Reshaping an antibody against a bacterial MarR-family regulator

The starting design is an antibody Fv that sits on its target, a bacterial MarR-family transcriptional regulator, mostly through its heavy chain. All structures and outcomes here are computed predictions, and none has been measured. Numbering runs sequentially along each chain, with no antibody scheme applied.

Target: MKSSEFKFPIDATIFLIGGKWKCSILCYLFEQPHRTGELRRAMADISQKVLTEQLRELESDGIIERTVYPEVPPRVEYKITDFGLSLEKIITAMCDWGHDNIETVTEARQRRLATTAHLFSE

Starting design: VH: EVQLVESGGGLVQPGRSLRLSCAASGFAFGLINMHWARQVPGKGLEWVSGIEWYPPETEYADSVKGRFAMSRDNAKNSLYLEMNSLRTEDTALYYCAKLVRDLEDNDLFIMDVWGQGTTVTVSS VL: DIQMTQSPSSLSASVGDRVTITCRASQSISSYLSWYQQKPGKAPKLLINSASRLQSGVPPWFSGSGSGTDFTLTISSLQPEDFATYYCQQYNSLPYTFGQGTKVEIK

A model of the two together, with the target as the first chain:
Amino acid sequence: MKSSEFKFPIDATIFLIGGKWKCSILCYLFEQPHRTGELRRAMADISQKVLTEQLRELESDGIIERTVYPEVPPRVEYKITDFGLSLEKIITAMCDWGHDNIETVTEARQRRLATTAHLFSE
Amino acid sequence: EVQLVESGGGLVQPGRSLRLSCAASGFAFGLINMHWARQVPGKGLEWVSGIEWYPPETEYADSVKGRFAMSRDNAKNSLYLEMNSLRTEDTALYYCAKLVRDLEDNDLFIMDVWGQGTTVTVSS
Amino acid sequence: DIQMTQSPSSLSASVGDRVTITCRASQSISSYLSWYQQKPGKAPKLLINSASRLQSGVPPWFSGSGSGTDFTLTISSLQPEDFATYYCQQYNSLPYTFGQGTKVEIK
Repeated sequence: MKSSEFKFPIDATIFLIGGKWKCSILCYLFEQPHRTGELRRAMADISQKVLTEQLRELESDGIIERTVYPEVPPRVEYKITDFGLSLEKIITAMCDWGHDNIETVTEARQRRLATTAHLFSE
Repeated sequence: EVQLVESGGGLVQPGRSLRLSCAASGFAFGLINMHWARQVPGKGLEWVSGIEWYPPETEYADSVKGRFAMSRDNAKNSLYLEMNSLRTEDTALYYCAKLVRDLEDNDLFIMDVWGQGTTVTVSS
Repeated sequence: DIQMTQSPSSLSASVGDRVTITCRASQSISSYLSWYQQKPGKAPKLLINSASRLQSGVPPWFSGSGSGTDFTLTISSLQPEDFATYYCQQYNSLPYTFGQGTKVEIK
């Protein structure tokens, strides 16, 4: 971890699972394999294009695997790898913190939305 | 892969207590809802209790409510069922089960993988 | 509580036979029904959820159908490994409830 590319070990973790969508995708895939449409249905506010891009990145990073079953039409599933499963404790800790602090975080989000609405009204 | 191993069953007298354990491996236990079910000789399968990972709520069948207490230890990947004031009708093979969401309705849960069970016999 | 009634309680069949097992709910459960297979001394194995969705690794000669109150498990060509007891189970609401089981025996 002492490469010039990552200043702190957490930077490596955020590189893999950072952003708005990846941790949520992983929570669904920890439970069971999903097809793209099943994830899209579970995550109503993600677009098809963004979901596909997130899944491609997670697959490329070795966190999930993609399997094509030879059916008519072909069935494509995503499943957590052993490497991906090693993230479970971290994601669980993030969920626990979010639960314990949900009111504070909700208030913070509402303040940001109010700031955004003000910018558009001007 | 997914494995659930129940233990702690045995022969006990009515009114006594037992604690069942379920050791889990091969899945993200801390993010998964878990249930207990039992198979009563001559009567078949019966749901006993459930525990959610979030919010950490428990639910019980009416026949065991107030007598059984379900808990989990996510650090040890373990599920527990404390059975107090046991009755002869509690005699059964007890299973723990991992739940998954219905992929067509994410608000509903399915008992997916079951353990092999541990036998509880309540008899004088 | 939602009562689940299976029919028949048992049946005898030969390898290659088409087998149909029915399950009726005491009130609508939409499509929130599972089918389990259980062999002697083994845990129940999930075959089907959502009335008709086959689990991964389940042979293609199993199928499920129905919605509302009336559901069917069909084994289109019974194999030697399919002699077992089959249970339906609703997960529309707690408490989850099971059918009494249908034992499929060799004729």

In CDR-H1, heavy-chain A28, L31 and I32 lie against target F30, E31, E88 and T92. In CDR-H2, W53 and Y54 meet target C95 and H99. CDR-H3 follows the target's Q32–H34 loop toward R41 and A42, with heavy-chain R101 forming a salt bridge to target E31. Light-chain R53 pairs with target E38. Each candidate is made from, and compared with, the best design so far, called the parent.

The first candidate changes heavy-chain G to Y at position 30 and I to M at 32. G30 grazes target E88 and T92, and I32 rests against E31. The result is far inferior by the score, and no reliable pose emerges. Tyrosine may not fit where glycine sits, though methionine could share the blame.

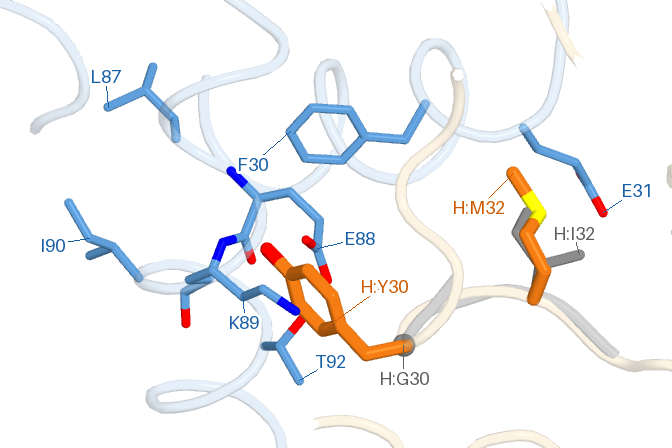
Heavy-chain G30Y and I32M, laid onto the parent's pose near target F30, E31, E88 and T92, with old side chains gray, new ones orange and target residues blue. Throughout, dashed lines are the polar contacts of just the one model drawn; some don't hold up in repeat predictions, and the text doesn't count them.

The second candidate changes heavy-chain L to F at position 31 and P to F at 55, plus light-chain S to D at 30 and N to L at 92. Only L31 has steady contacts, with target F30 and T92. The set is predicted to be helpful and becomes the parent. F31 adds target C27, E88 and I91, while F55 reaches I102. Heavy-chain W53 and R101 pick up target C27 and Y28, although Y54 leaves H99 and K98 loses its hydrogen bond to the E31 backbone. The new light-chain residues make no steady contact, so the two rings covering nonpolar surface are the likeliest explanation.

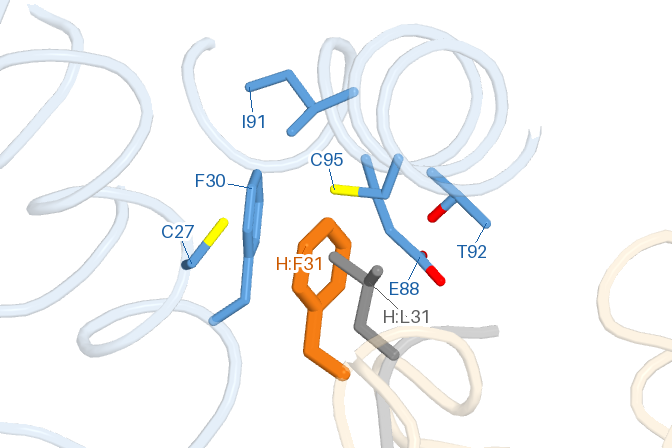
Heavy-chain L31F among target C27, F30, E88, I91 and T92.

Next come heavy-chain F to L at position 31, within that patch, and P to R at 56, where proline lies against target H99. This candidate is predicted to bind more weakly. R56 keeps H99 and forms a salt bridge with target D96, but L31 holds only C27 and F30, and heavy-chain F55 loses target I102. The new charge pair apparently cannot make up for the lost packing.

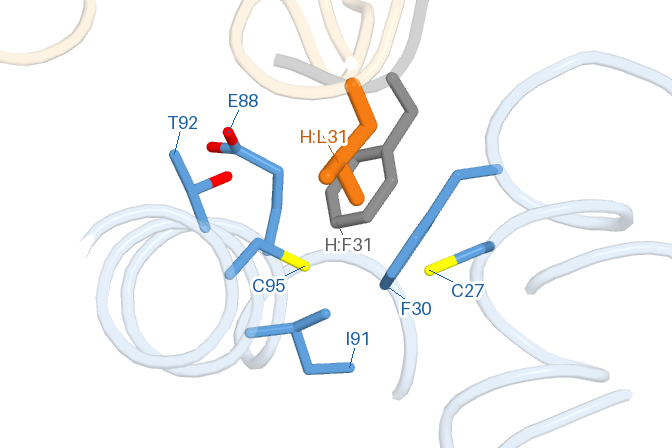
Heavy-chain F31L beside target C27, F30, I91 and T92.

The fourth candidate changes heavy-chain A to V at position 28, F to S at 31, I to L at 32 and R to Y at 101. The first three cover the surface around target F30 and E31. R101 pairs with E31, touches Y28 and hydrogen-bonds to Q32 and H34. By the score it is greatly inferior, with no dependable pose. Removing both the ring at 31 and the charge at 101 is a plausible cause, but the changes cannot be separated.

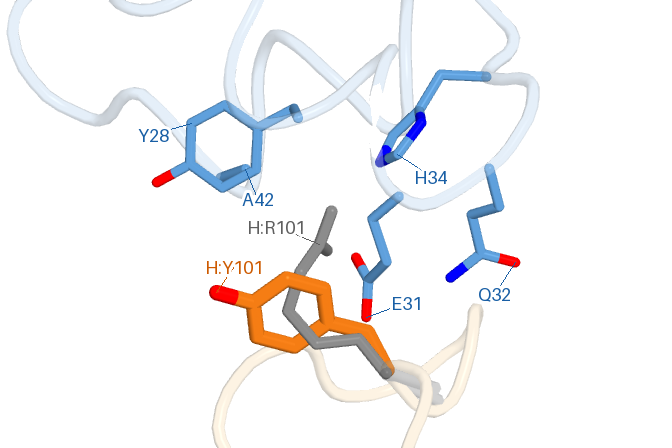
Heavy-chain R101Y, laid onto the parent's pose near target Y28, E31, Q32 and H34.

In CDR-H2, the fifth candidate changes heavy-chain Y to T at position 54 and P to G at 56. Y54 now has no steady partner, while P56 touches target H99. The pair is superior by the score and is carried forward. Both new residues only brush H99, but the F55 backbone between them gains a hydrogen bond to it. Smaller, more flexible neighbors may let that backbone settle against the helix.

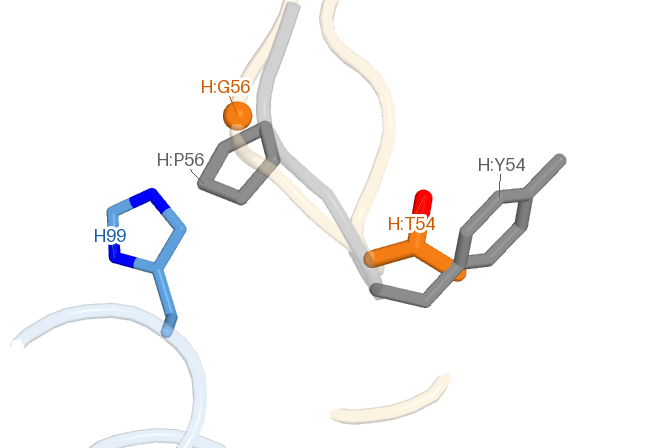
Heavy-chain Y54T and P56G beside target H99.

The sixth candidate changes heavy-chain F to Q at position 31 and F to L at 109. F31 fills the patch around target F30 and I91, and F109 skims E31. The changes are predicted to be very harmful, leaving the pose uncertain. A polar amide probably suits that greasy patch poorly, although losing the ring at 109 may also matter.

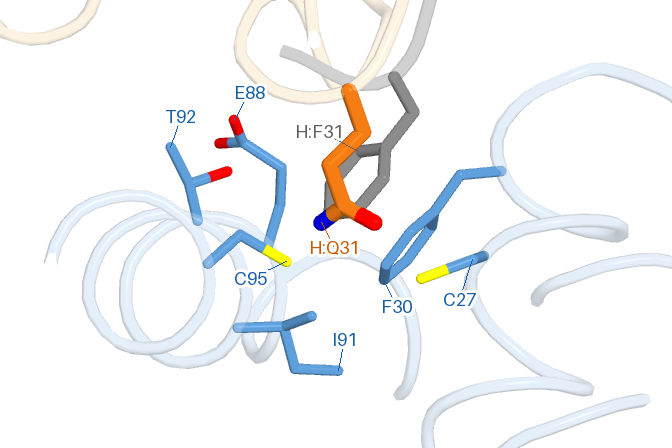
Heavy-chain F31Q with target C27, F30, I91 and T92.

The seventh candidate changes heavy-chain A to V at position 28 and L to F at 103. A28 touches target F30 and E88, while L103 lies along Q32, H34 and E38 and hydrogen-bonds through its backbone to R41. Much weaker binding is predicted. V28 keeps alanine's partners, but F103 moves to target R35 and R75, and heavy-chain V100 and R101 lose contacts with target E31. The ring seems to pull CDR-H3 out of register.

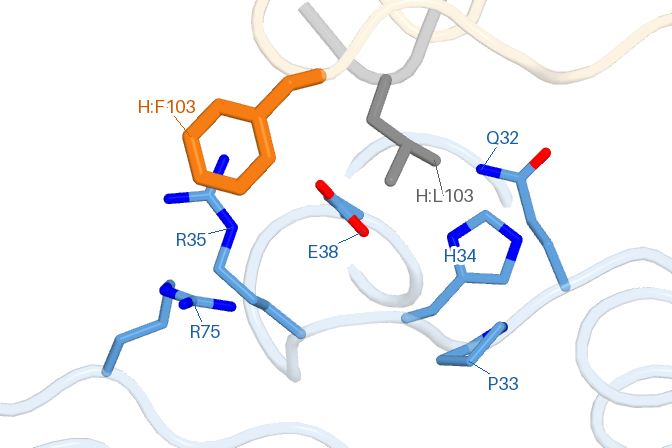
Heavy-chain L103F near target Q32, H34, R35, E38 and R75.

Then heavy-chain F goes to P at position 55 and N to V at 106. F55 contacts target H99 and I102, and N106 touches A42 and hydrogen-bonds to the R41 backbone. This candidate is far inferior by the score. P55 retains only packing on H99, and V106 only A42. Proline has no backbone NH and valine no polar side chain, which may explain why both hydrogen bonds disappear.

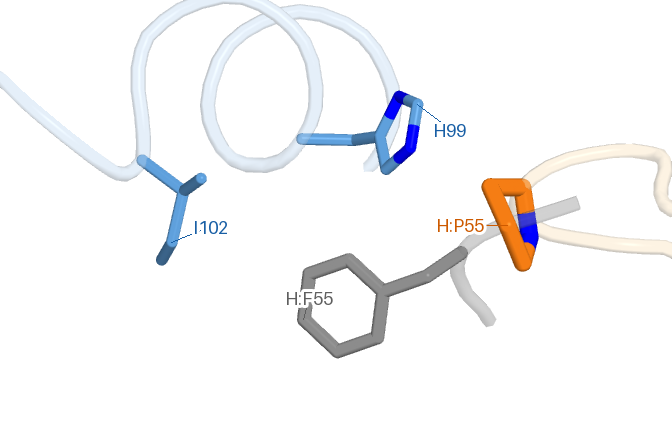
Heavy-chain F55P beside target H99 and I102.

The ninth candidate changes heavy-chain D to S at position 105 and F to Y at 109. D105 has no steady contact, and F109 just reaches target E31. It is predicted to bind more tightly and becomes the parent. The contacts do not explain why: both positions touch as little as before, and heavy-chain N106 loses target A42. Shedding a negative charge near an acidic surface might help.

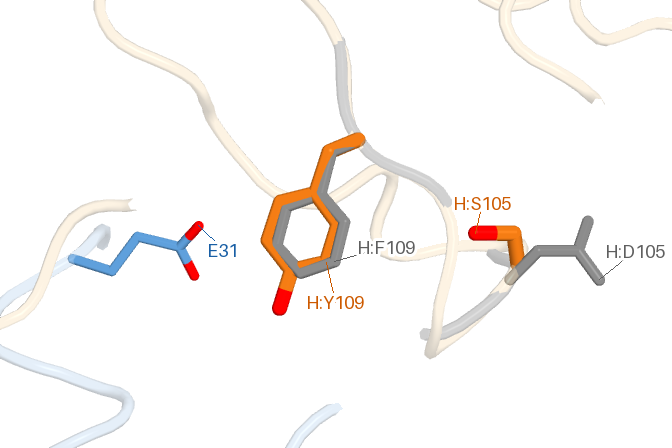
Heavy-chain D105S and F109Y, with target E31.

The tenth candidate changes heavy-chain F to L at position 31, F to M at 55, L to I at 103 and Y to V at 109. The old residues meet the target's F30 patch, H99 and I102, the Q32–H34 loop and, faintly, E31, respectively. The combination is predicted to do considerable harm. M55 preserves the ring's contacts, but L31 keeps only target F30 and I91, I103 loses the bond to R41, and V109 has no steady partner. These losses probably add up.

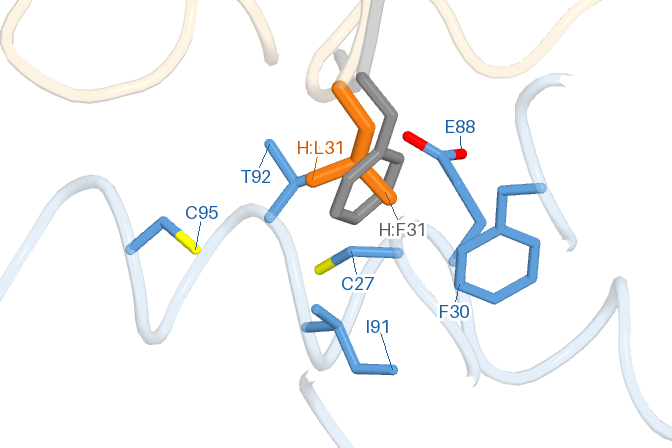
Heavy-chain F31L among target C27, F30, I91 and T92.

The eleventh candidate changes heavy-chain A to G at position 28 and F to A at 29. A28 sits against target F30 and E88, while F29 hardly reaches E88. It proves much inferior by the score and cannot be placed reliably. Phenylalanine at 29 usually points inward to support CDR-H1, so the loop may lose its shape.

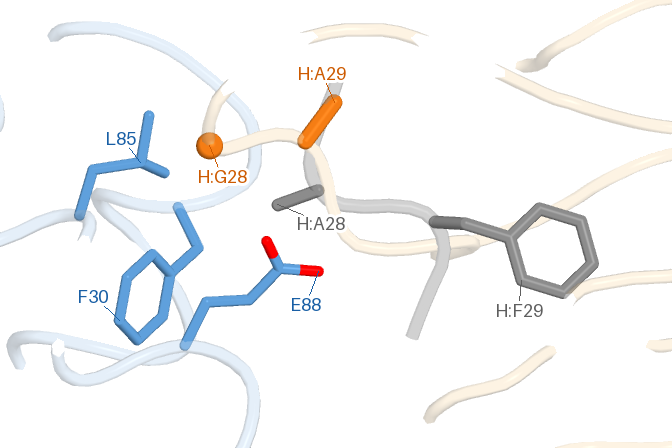
Heavy-chain A28G and F29A, laid onto the parent's pose near target F30, L85 and E88.

The twelfth candidate changes heavy-chain A to Y at position 28, G to T at 30, I to R at 32 and V to P at 100. A28 and G30 face the surface around target E88, while I32 and V100 flank E31. It is predicted to bind far more weakly, and no convincing pose is found. Crowding in CDR-H1 or a proline-distorted CDR-H3 could each be responsible.

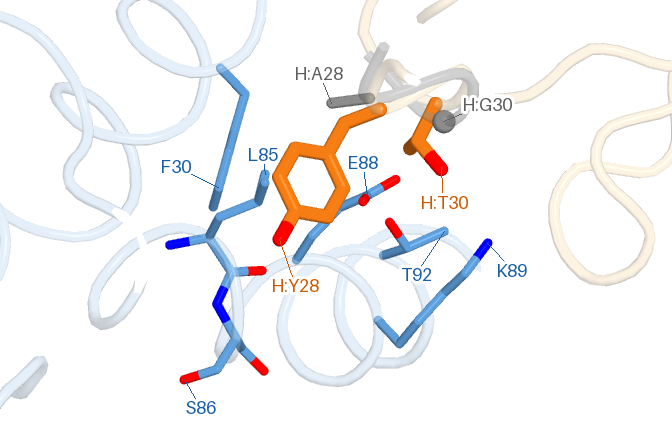
Heavy-chain A28Y and G30T, laid onto the parent's pose near target F30, E88, K89 and T92.

In CDR-H3, the thirteenth candidate changes heavy-chain L to P at position 103 and N to I at 106. Both old residues hydrogen-bond to target R41, and L103 also covers Q32, H34 and E38. The predicted effect is strongly harmful. P103 merely grazes E38, and I106 has no steady contact. Heavy-chain Y109 gains a hydrogen bond to target E31, but V100 and R101 lose contacts there, suggesting that the loop has slipped.

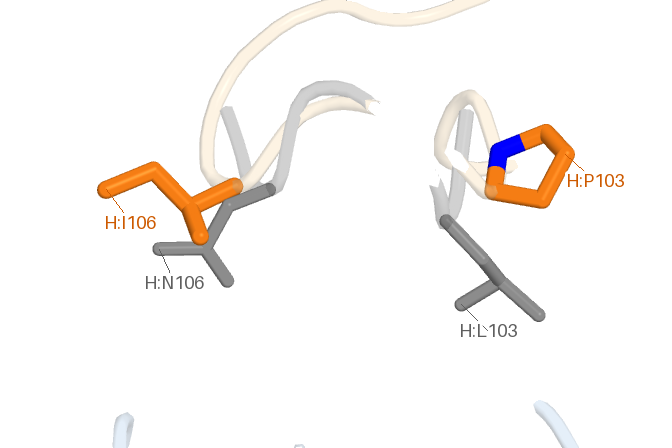
Heavy-chain L103P and N106I, with the parent laid onto the new pose and no target residue near enough to draw.

The fourteenth candidate changes heavy-chain A to Y at position 28, F to Y at 29, L to S at 103 and Y to D at 109. A28 and L103 lie against target F30 and the Q32–H34 loop, respectively, while F29 and Y109 brush E88 and E31. The score marks it as far inferior, with no trustworthy pose. Serine offers little packing and aspartate could repel E31, though neither is tested alone.

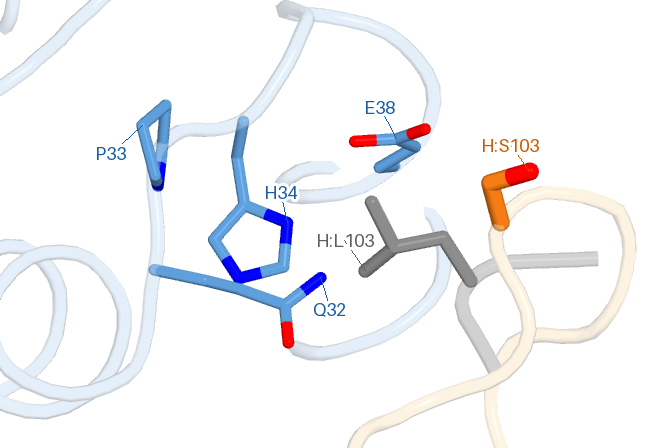
Heavy-chain L103S near target Q32, P33, H34 and E38.

The best design overall is the ninth candidate, far superior to the start by the score and with a confidently predicted interface. It carries heavy-chain F31, T54, F55, G56, S105 and Y109, and light-chain D30 and L92.

Final design: VH: EVQLVESGGGLVQPGRSLRLSCAASGFAFGFINMHWARQVPGKGLEWVSGIEWTFGETEYADSVKGRFAMSRDNAKNSLYLEMNSLRTEDTALYYCAKLVRDLESNDLYIMDVWGQGTTVTVSS VL: DIQMTQSPSSLSASVGDRVTITCRASQSIDSYLSWYQQKPGKAPKLLINSASRLQSGVPPWFSGSGSGTDFTLTISSLQPEDFATYYCQQYLSLPYTFGQGTKVEIK

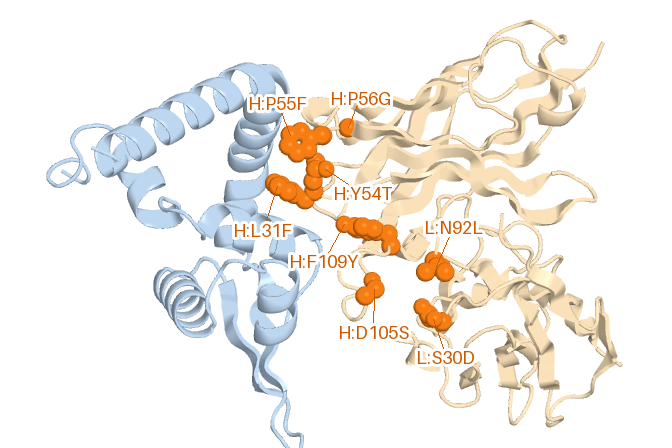
The final complex, with the target pale blue, the binder pale orange and side chains that differ from the start as orange spheres.

For this target, the predictions favor an aromatic ring at heavy-chain 31, in the helical patch formed by target C27, F30, I91 and T92, with A28, F29, G30 and I32 left as they are. They favor a large nonpolar residue at heavy-chain 55, against target H99 and I102, with small neighbors and its backbone free to hydrogen-bond. Nearby, heavy-chain W53 meets target C27, and framework N74 and N77 supply polar contacts around target K89 and D96.

In CDR-H3, they favor V100 and a positive R101 at target E31, leucine at 103 along the Q32–H34 loop, a hydrogen-bonding N106 at target R41, and a ring at 109. They disfavor shrinking position 31 or making it polar, adding bulk at 30, putting proline at 55 or 103, and making 106 nonpolar. Because every candidate combines changes, these preferences for individual residues remain inferences.